Mutations in a Nanobody Against the SprT-like Domain-Containing Protein

The target is the SprT-like domain-containing protein, possibly just one domain of it, numbered from 1 along this sequence: MVLLTKQNLRKLYACFVRLPPFCNYRMPAPHKVTFKVVNDLDTYGWFVNDPPRIEISRLCEDFEKINETLLHEMIHCMLWYNKHKDFDAHGDKFNKYAEIVCNLYGYDKEEF
The binder is a nanobody, also numbered straight along its chain rather than by an antibody scheme, and it starts as: EVQLVESGGGLVQAGGSLRLSCVASGIILEDDVMAWYRQPPGNERDWVATIWDIYTYYADSVKGRFTVSRDNAKNTLYLQMNSLEPEDTATYYCWDHDDNIWGQGTLVTVSS
Every structure and every binding effect described here is computed; none has been measured.

What happens when asparagine 100, in the binder's third binding loop (CDR3), is mutated to aspartate?

This mutation is predicted to strengthen binding, so the candidate becomes the incumbent. The starting design has no dependable modelled pose, which means there is no trustworthy "before" picture for Asn100. In the new model, Asp100 forms a salt bridge with the target's Arg26. Asparagine is close to aspartate in size but carries no charge, so the likely gain is the attraction between a negative side chain and a positive one.

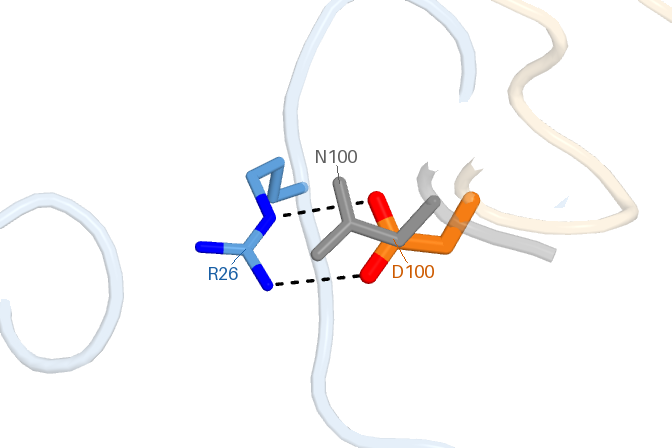
Asparagine 100 to aspartate, with the old side chain in gray, the new one in orange and the target's Arg26 in blue. Only one of the repeated predictions is pictured each time, with dashes for its possible hydrogen bonds; the description keeps to bonds found in a majority of the models.

Can tyrosine 57, in the second binding loop (CDR2), be exchanged for the larger tryptophan?

Binding is predicted to stay about the same, and the incumbent is kept. Tyr57 packs against the target's Pro20 and Cys23, and Trp57 packs against the same two residues. Both side chains are large and aromatic, which probably explains why one can stand in for the other. The extra size of tryptophan brings no added contact in the model, and no predicted benefit either.

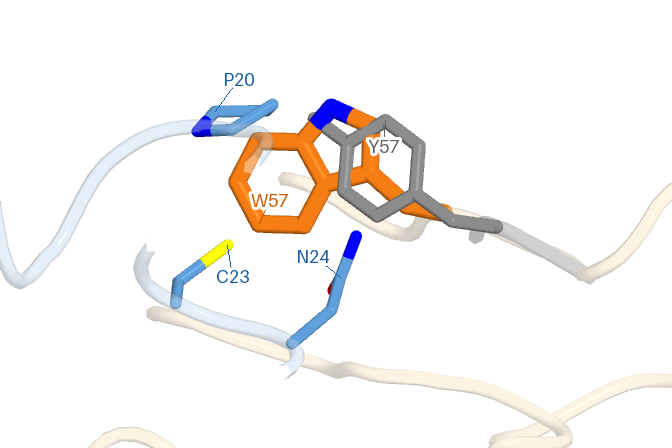
Tyrosine 57 to tryptophan, shown with the target's Pro20, Cys23 and Asn24.

What if two acidic residues lose their charge together, with aspartate 31 in the first binding loop (CDR1) going to asparagine and aspartate 98 in CDR3 going to serine?

The pair is predicted to weaken binding severely, and the incumbent stays. Before the change, the backbone of residue 31 hydrogen-bonds to the target's Arg18, while the side chain of Asp98 makes a salt bridge with that same arginine. The candidate has no pose that can be relied on, so neither contact can be confirmed. Serine has no charge to offer Arg18, which may be part of the reason, but the two mutations arrive together and their effects can't be separated here.

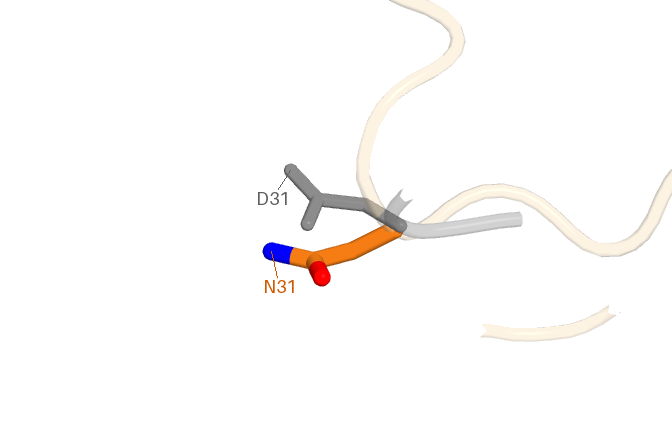
Aspartate 31 to asparagine, with no target residue close enough to be drawn.

How does histidine 97, in CDR3, compare with tyrosine at the same position?

Changing histidine 97 to tyrosine is predicted to weaken binding by a wide margin, so the candidate is dropped. In the incumbent, the side chain of His97 hydrogen-bonds to the backbone of the target's Val17 and Phe22, and it also packs against Cys23. With tyrosine, the modelling doesn't settle on a trustworthy arrangement. Tyrosine is also aromatic and can also hydrogen-bond, but it is bulkier, and it may not fit where histidine does both jobs at once.

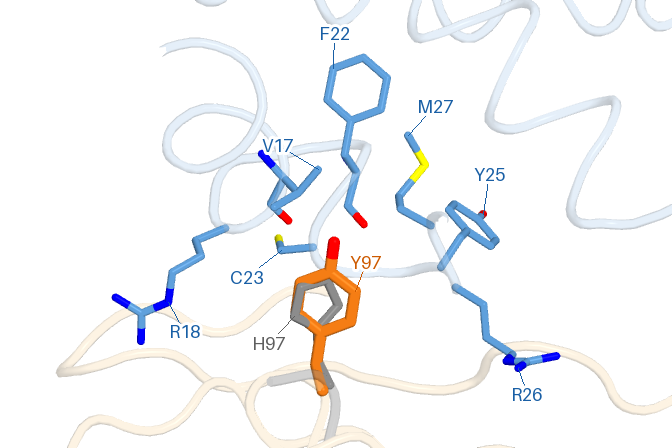
Histidine 97 to tyrosine, laid onto the earlier design's pose, with the target's Val17, Arg18, Phe22, Cys23, Tyr25, Arg26 and Met27.

What do two mutations do together when aspartate 31 in CDR1 becomes threonine and tryptophan 52 in CDR2 becomes valine?

Together they are predicted to strengthen binding, and this candidate takes over as the incumbent. Residue 31 keeps its hydrogen bond to the target's Arg18, as expected for a bond made by the backbone, which both amino acids share. At position 52 the contact moves: Trp52 packs against Leu19, whereas Val52 packs against Cys23. The binder's Thr50, itself unchanged, now packs against Cys23 too. The smaller valine may allow a closer fit around that cysteine, though the pair was tried only as a pair and neither mutation can claim the gain.

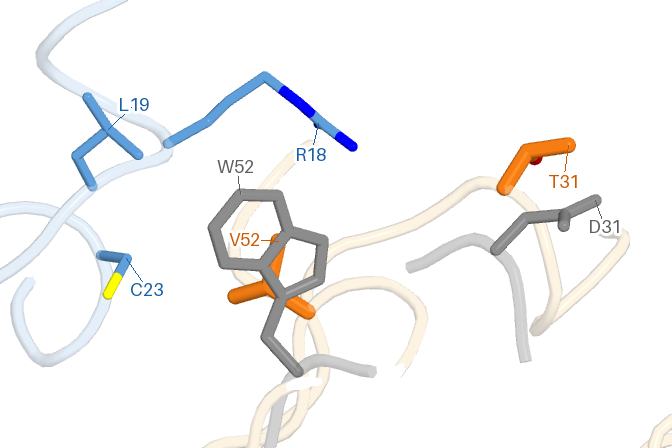
Tryptophan 52 to valine and aspartate 31 to threonine, with the target's Arg18, Leu19 and Cys23.

Would valine serve as well as threonine at position 50, in CDR2?

Mutating threonine 50 to valine is predicted to weaken binding drastically, and the incumbent holds its place. Thr50 has two roles in the model: it packs against the target's Cys23 and hydrogen-bonds to Asn24. The valine candidate yields no reliable pose. Valine is almost the same size as threonine but has a methyl group in place of the hydroxyl, so it could still pack while being unable to hydrogen-bond through its side chain. The missing hydroxyl is the likeliest cause.

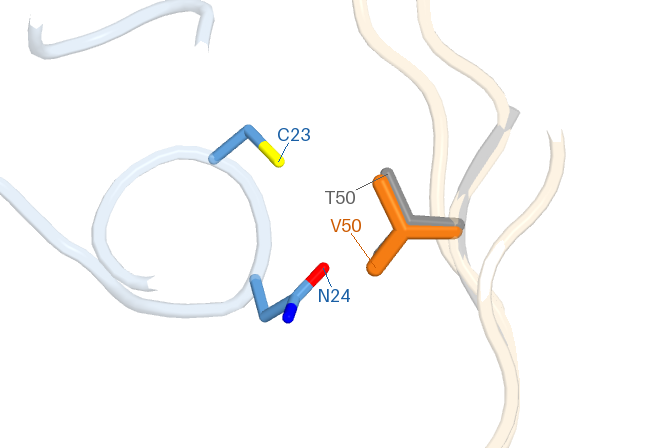
Threonine 50 to valine, laid onto the earlier design's pose, with the target's Cys23 and Asn24.

What is the effect of replacing tyrosine 55, also in CDR2, with glutamate?

The mutation is predicted to weaken binding greatly, and it isn't carried forward. Yet Tyr55 has no lasting contact with the target in the incumbent, and the glutamate version has no dependable pose to compare it with. The contacts therefore don't explain the result. A large aromatic side chain has been traded for a negatively charged one, but the model doesn't show why that should matter here. Position 55 is a reminder that a residue can be sensitive without visibly touching the target.

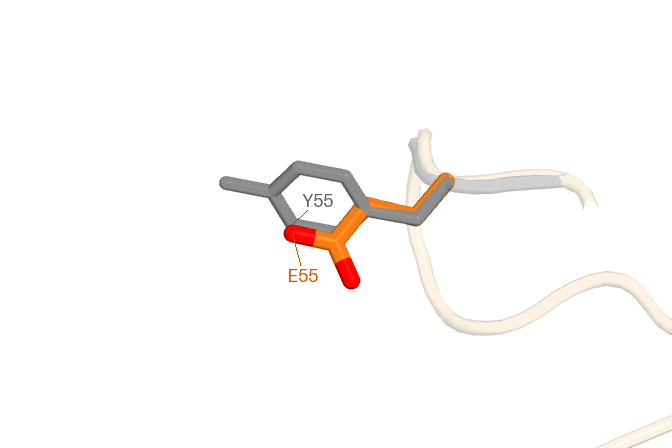
Tyrosine 55 to glutamate, laid onto the earlier design's pose, with no target residue close enough to be drawn.

What if aspartate 100 in CDR3 is turned back into asparagine, now that other residues around it have changed?

Binding is predicted to weaken profoundly, so the incumbent keeps its aspartate. Asp100 forms a salt bridge with the target's Arg26, and the asparagine candidate has no pose worth trusting. Since this is the only mutation, the predicted loss belongs to position 100 alone. Asparagine is similar in size but neutral, which again points to the negative charge as the feature that matters opposite Arg26.

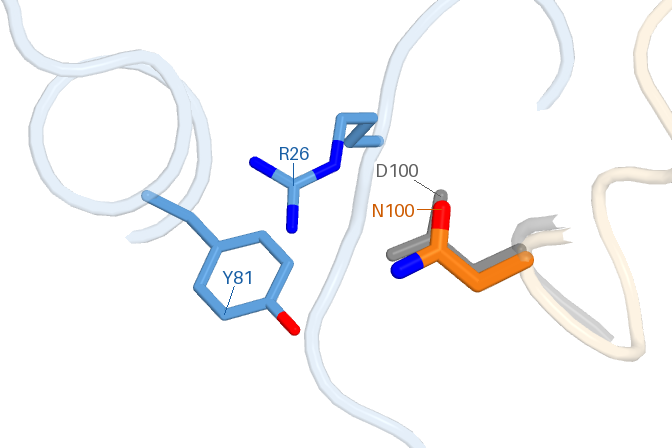
Aspartate 100 to asparagine, laid onto the earlier design's pose, with the target's Arg26 and Tyr81.

Can two neighbors in CDR3 be made greasy, with histidine 97 going to isoleucine and aspartate 98 to leucine?

This double mutation is predicted to weaken binding very strongly, and the incumbent remains. In it, the side chain of His97 hydrogen-bonds to the backbone of the target's Val17, Phe22 and Tyr25 while packing against Val17 and Cys23, and Asp98 holds a salt bridge with Arg18. No confident arrangement emerges for the candidate. Isoleucine and leucine can pack, but their side chains can neither hydrogen-bond nor carry charge, a likely reason for the drop. How much each position contributes is unknown.

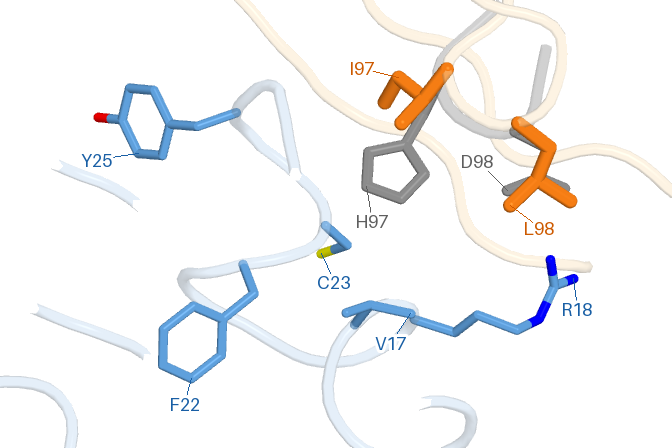
Histidine 97 to isoleucine and aspartate 98 to leucine, laid onto the earlier design's pose, with the target's Val17, Arg18, Phe22, Cys23 and Tyr25.

Is there room for one more carbon at position 33, in CDR1, where valine could become isoleucine?

Valine 33 to isoleucine is predicted to weaken binding, clearly though less drastically than many swaps can, and the incumbent is retained. The residue's own contacts don't change: both side chains pack against the target's Arg18 and Cys23. The differences lie nearby. The model loses the hydrogen bond from the backbone of Thr31 to Arg18, the packing of Thr50 on Cys23, and the hydrogen bond from His97 to the backbone of Phe22. The added bulk may be nudging these neighbors out of place.

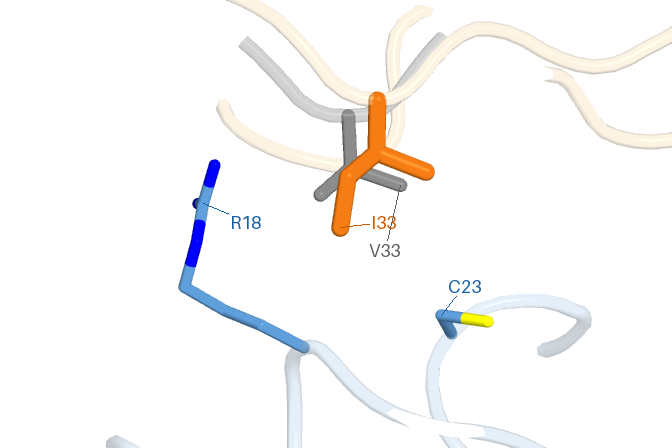
Valine 33 to isoleucine, with the target's Arg18 and Cys23.

How does tyrosine 57 in CDR2 fare when it is mutated to histidine?

The change is predicted to weaken binding steeply, and the incumbent carries on with tyrosine. Tyr57 packs against the target's Pro20 and Cys23, but with histidine the model offers no pose to rely on. Histidine is aromatic too, though its ring is smaller and more polar. It probably covers less of this surface than tyrosine, or than the tryptophan tried earlier.

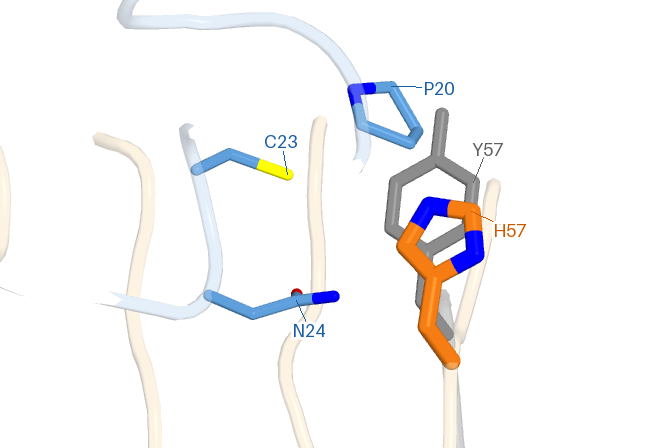
Tyrosine 57 to histidine, with the target's Pro20, Cys23 and Asn24.

What follows from reversing a charge in CDR3, by mutating aspartate 99 to lysine?

The candidate is predicted to strengthen binding and becomes the new incumbent. The contacts give no explanation, because neither Asp99 nor Lys99 touches the target in any lasting way. The negative charge has become a positive one, but which part of the complex responds to that is not visible in the model. The gain is best taken as a computed result whose cause is unknown.

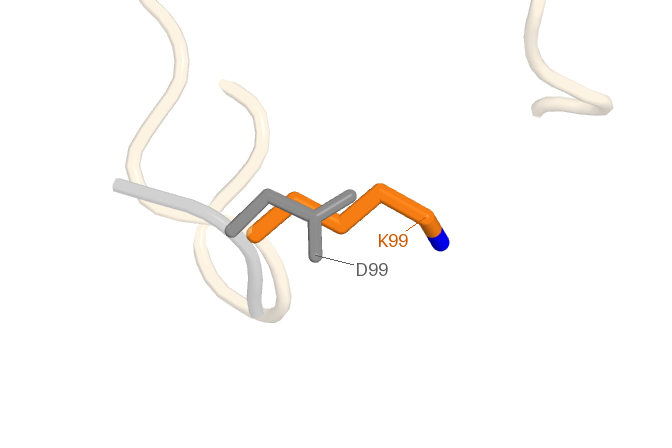
Aspartate 99 to lysine, with no target residue close enough to be drawn.

What if valine 52 in CDR2 becomes proline while histidine 97 in CDR3 becomes glutamine?

The combination is predicted to weaken binding heavily, leaving the incumbent as it was. There, Val52 packs against the target's Cys23. His97 packs against Cys23 as well, and its side chain hydrogen-bonds to the backbone of Val17, Phe22 and Tyr25. The candidate has no dependable pose. Glutamine can hydrogen-bond but lacks histidine's ring, and proline stiffens the backbone; either could do harm, and this test doesn't tell them apart.

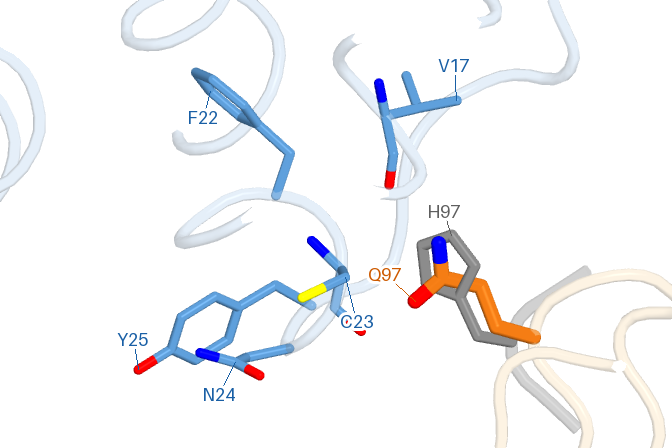
Histidine 97 to glutamine, laid onto the earlier design's pose, with the target's Val17, Phe22, Cys23, Asn24 and Tyr25.

Does isoleucine, larger than valine, suit position 50 in CDR2?

Threonine 50 to isoleucine is predicted to weaken binding sharply, so threonine stays in the incumbent. Thr50 packs against the target's Cys23 and hydrogen-bonds to Asn24, and the isoleucine candidate can't be placed with confidence. Like valine, isoleucine has no hydroxyl. Two greasy replacements of different sizes now share the same poor prediction, which supports the idea that the hydroxyl is what this position needs.

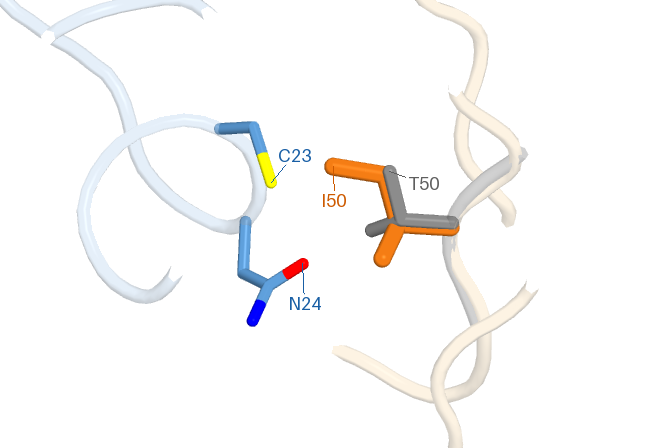
Threonine 50 to isoleucine, laid onto the earlier design's pose, with the target's Cys23 and Asn24.

What happens when tyrosine 57 in CDR2 goes to histidine and aspartate 100 in CDR3 goes to asparagine in the same candidate?

The two together are predicted to weaken binding enormously, and the incumbent is unchanged. This time the contacts can be compared. Tyr57 packs against the target's Pro20 and Cys23, while His57 reaches only Pro20. Asp100 has its salt bridge with Arg26, while Asn100 makes no more than a marginal contact there. A smaller ring and a missing charge fit both observations. Each mutation is also predicted to be harmful when made alone, although their shares in this pair remain unresolved.

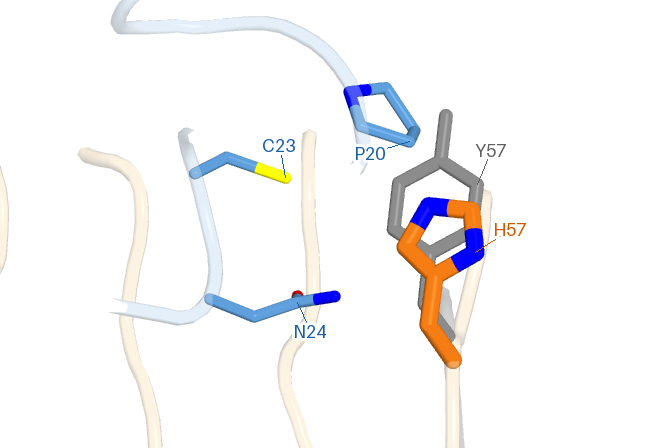
Tyrosine 57 to histidine, with the target's Pro20, Cys23 and Asn24.

Could aspartate 32, in CDR1, be replaced by tyrosine?

Binding is predicted to weaken markedly, far below the incumbent, which is kept. The contacts say little about why: Asp32 only grazes the target's Arg18, and Tyr32 does the same. Tyrosine removes a negative charge close to a positive arginine, which may contribute, but so faint a contact hardly accounts for so large a predicted loss.

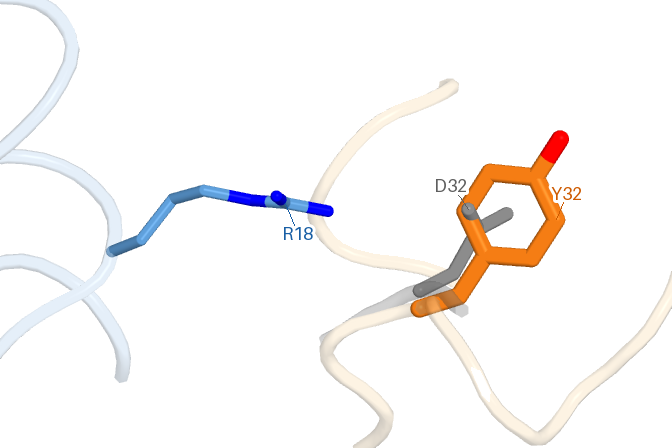
Aspartate 32 to tyrosine, with the target's Arg18.

Does a long, positively charged side chain work at position 57, with tyrosine mutated to arginine?

It is predicted to weaken binding very badly, and the incumbent stands. Tyr57 packs against the target's Pro20 and Cys23; the arginine candidate gives no trustworthy pose. Arginine has length but no aromatic ring, and its charge is poorly suited to packing on a proline and a cysteine. That is a plausible reason for the loss.

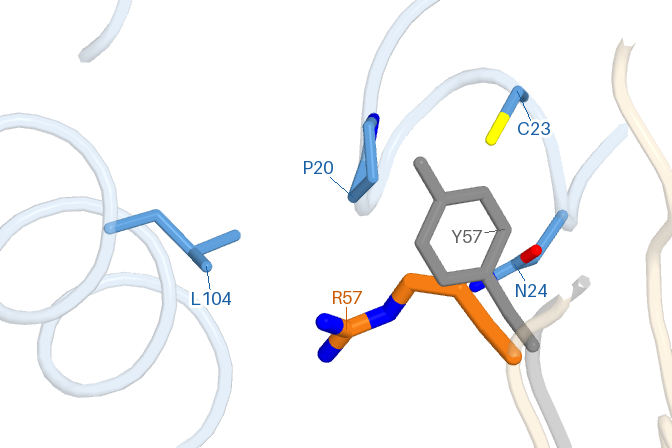
Tyrosine 57 to arginine, with the target's Pro20, Cys23, Asn24 and Leu104.

Which design is the best overall? It is the incumbent left standing, which differs from the start by aspartate 31 to threonine, tryptophan 52 to valine, aspartate 99 to lysine and asparagine 100 to aspartate. It is predicted to bind far more strongly than the starting design, and its modelled interface earns moderate confidence. Its sequence is: EVQLVESGGGLVQAGGSLRLSCVASGIILETDVMAWYRQPPGNERDWVATIVDIYTYYADSVKGRFTVSRDNAKNTLYLQMNSLEPEDTATYYCWDHDKDIWGQGTLVTVSS

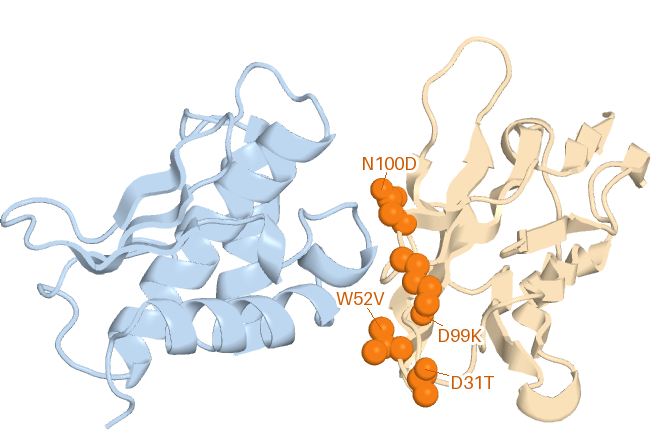
The whole final complex, with the target in pale blue, the binder in pale orange and the side chains that differ from the start as orange spheres.

What, then, does this target want from a binder?

The predictions favor negative charge in CDR3 facing the target's arginines. Aspartate at 100, opposite Arg26, has the clearest support, since the return to asparagine alone is predicted to be very costly. Aspartate at 98, opposite Arg18, looks similar, but it was only ever changed alongside another residue. Histidine at 97 is favored for combining hydrogen bonds with packing; tyrosine fails there by itself, while isoleucine and glutamine were tested only in pairs.

Around the target's Cys23, the predictions favor a snug, mixed surface. Position 50 wants threonine, small and with a hydroxyl, rather than valine or isoleucine. Position 57 wants a large aromatic side chain, tyrosine or tryptophan, and not histidine or arginine. Position 33 prefers valine to the bulkier isoleucine. Valine at 52 comes with a better prediction than tryptophan, but only in company with threonine at 31, whose contact comes from the backbone. Tyr37, Trp47 and Trp95 also touch the target in the final model, at Asn24, Tyr25 and Arg26, but they were never varied.

Some preferences remain unexplained: keeping tyrosine at 55 and aspartate at 32, and placing lysine at 99. The things to avoid, as far as these predictions go, are neutralizing Asp100, making position 50 purely greasy, shrinking or charging the side chain at 57, and assuming that a residue with little or no contact can be changed freely.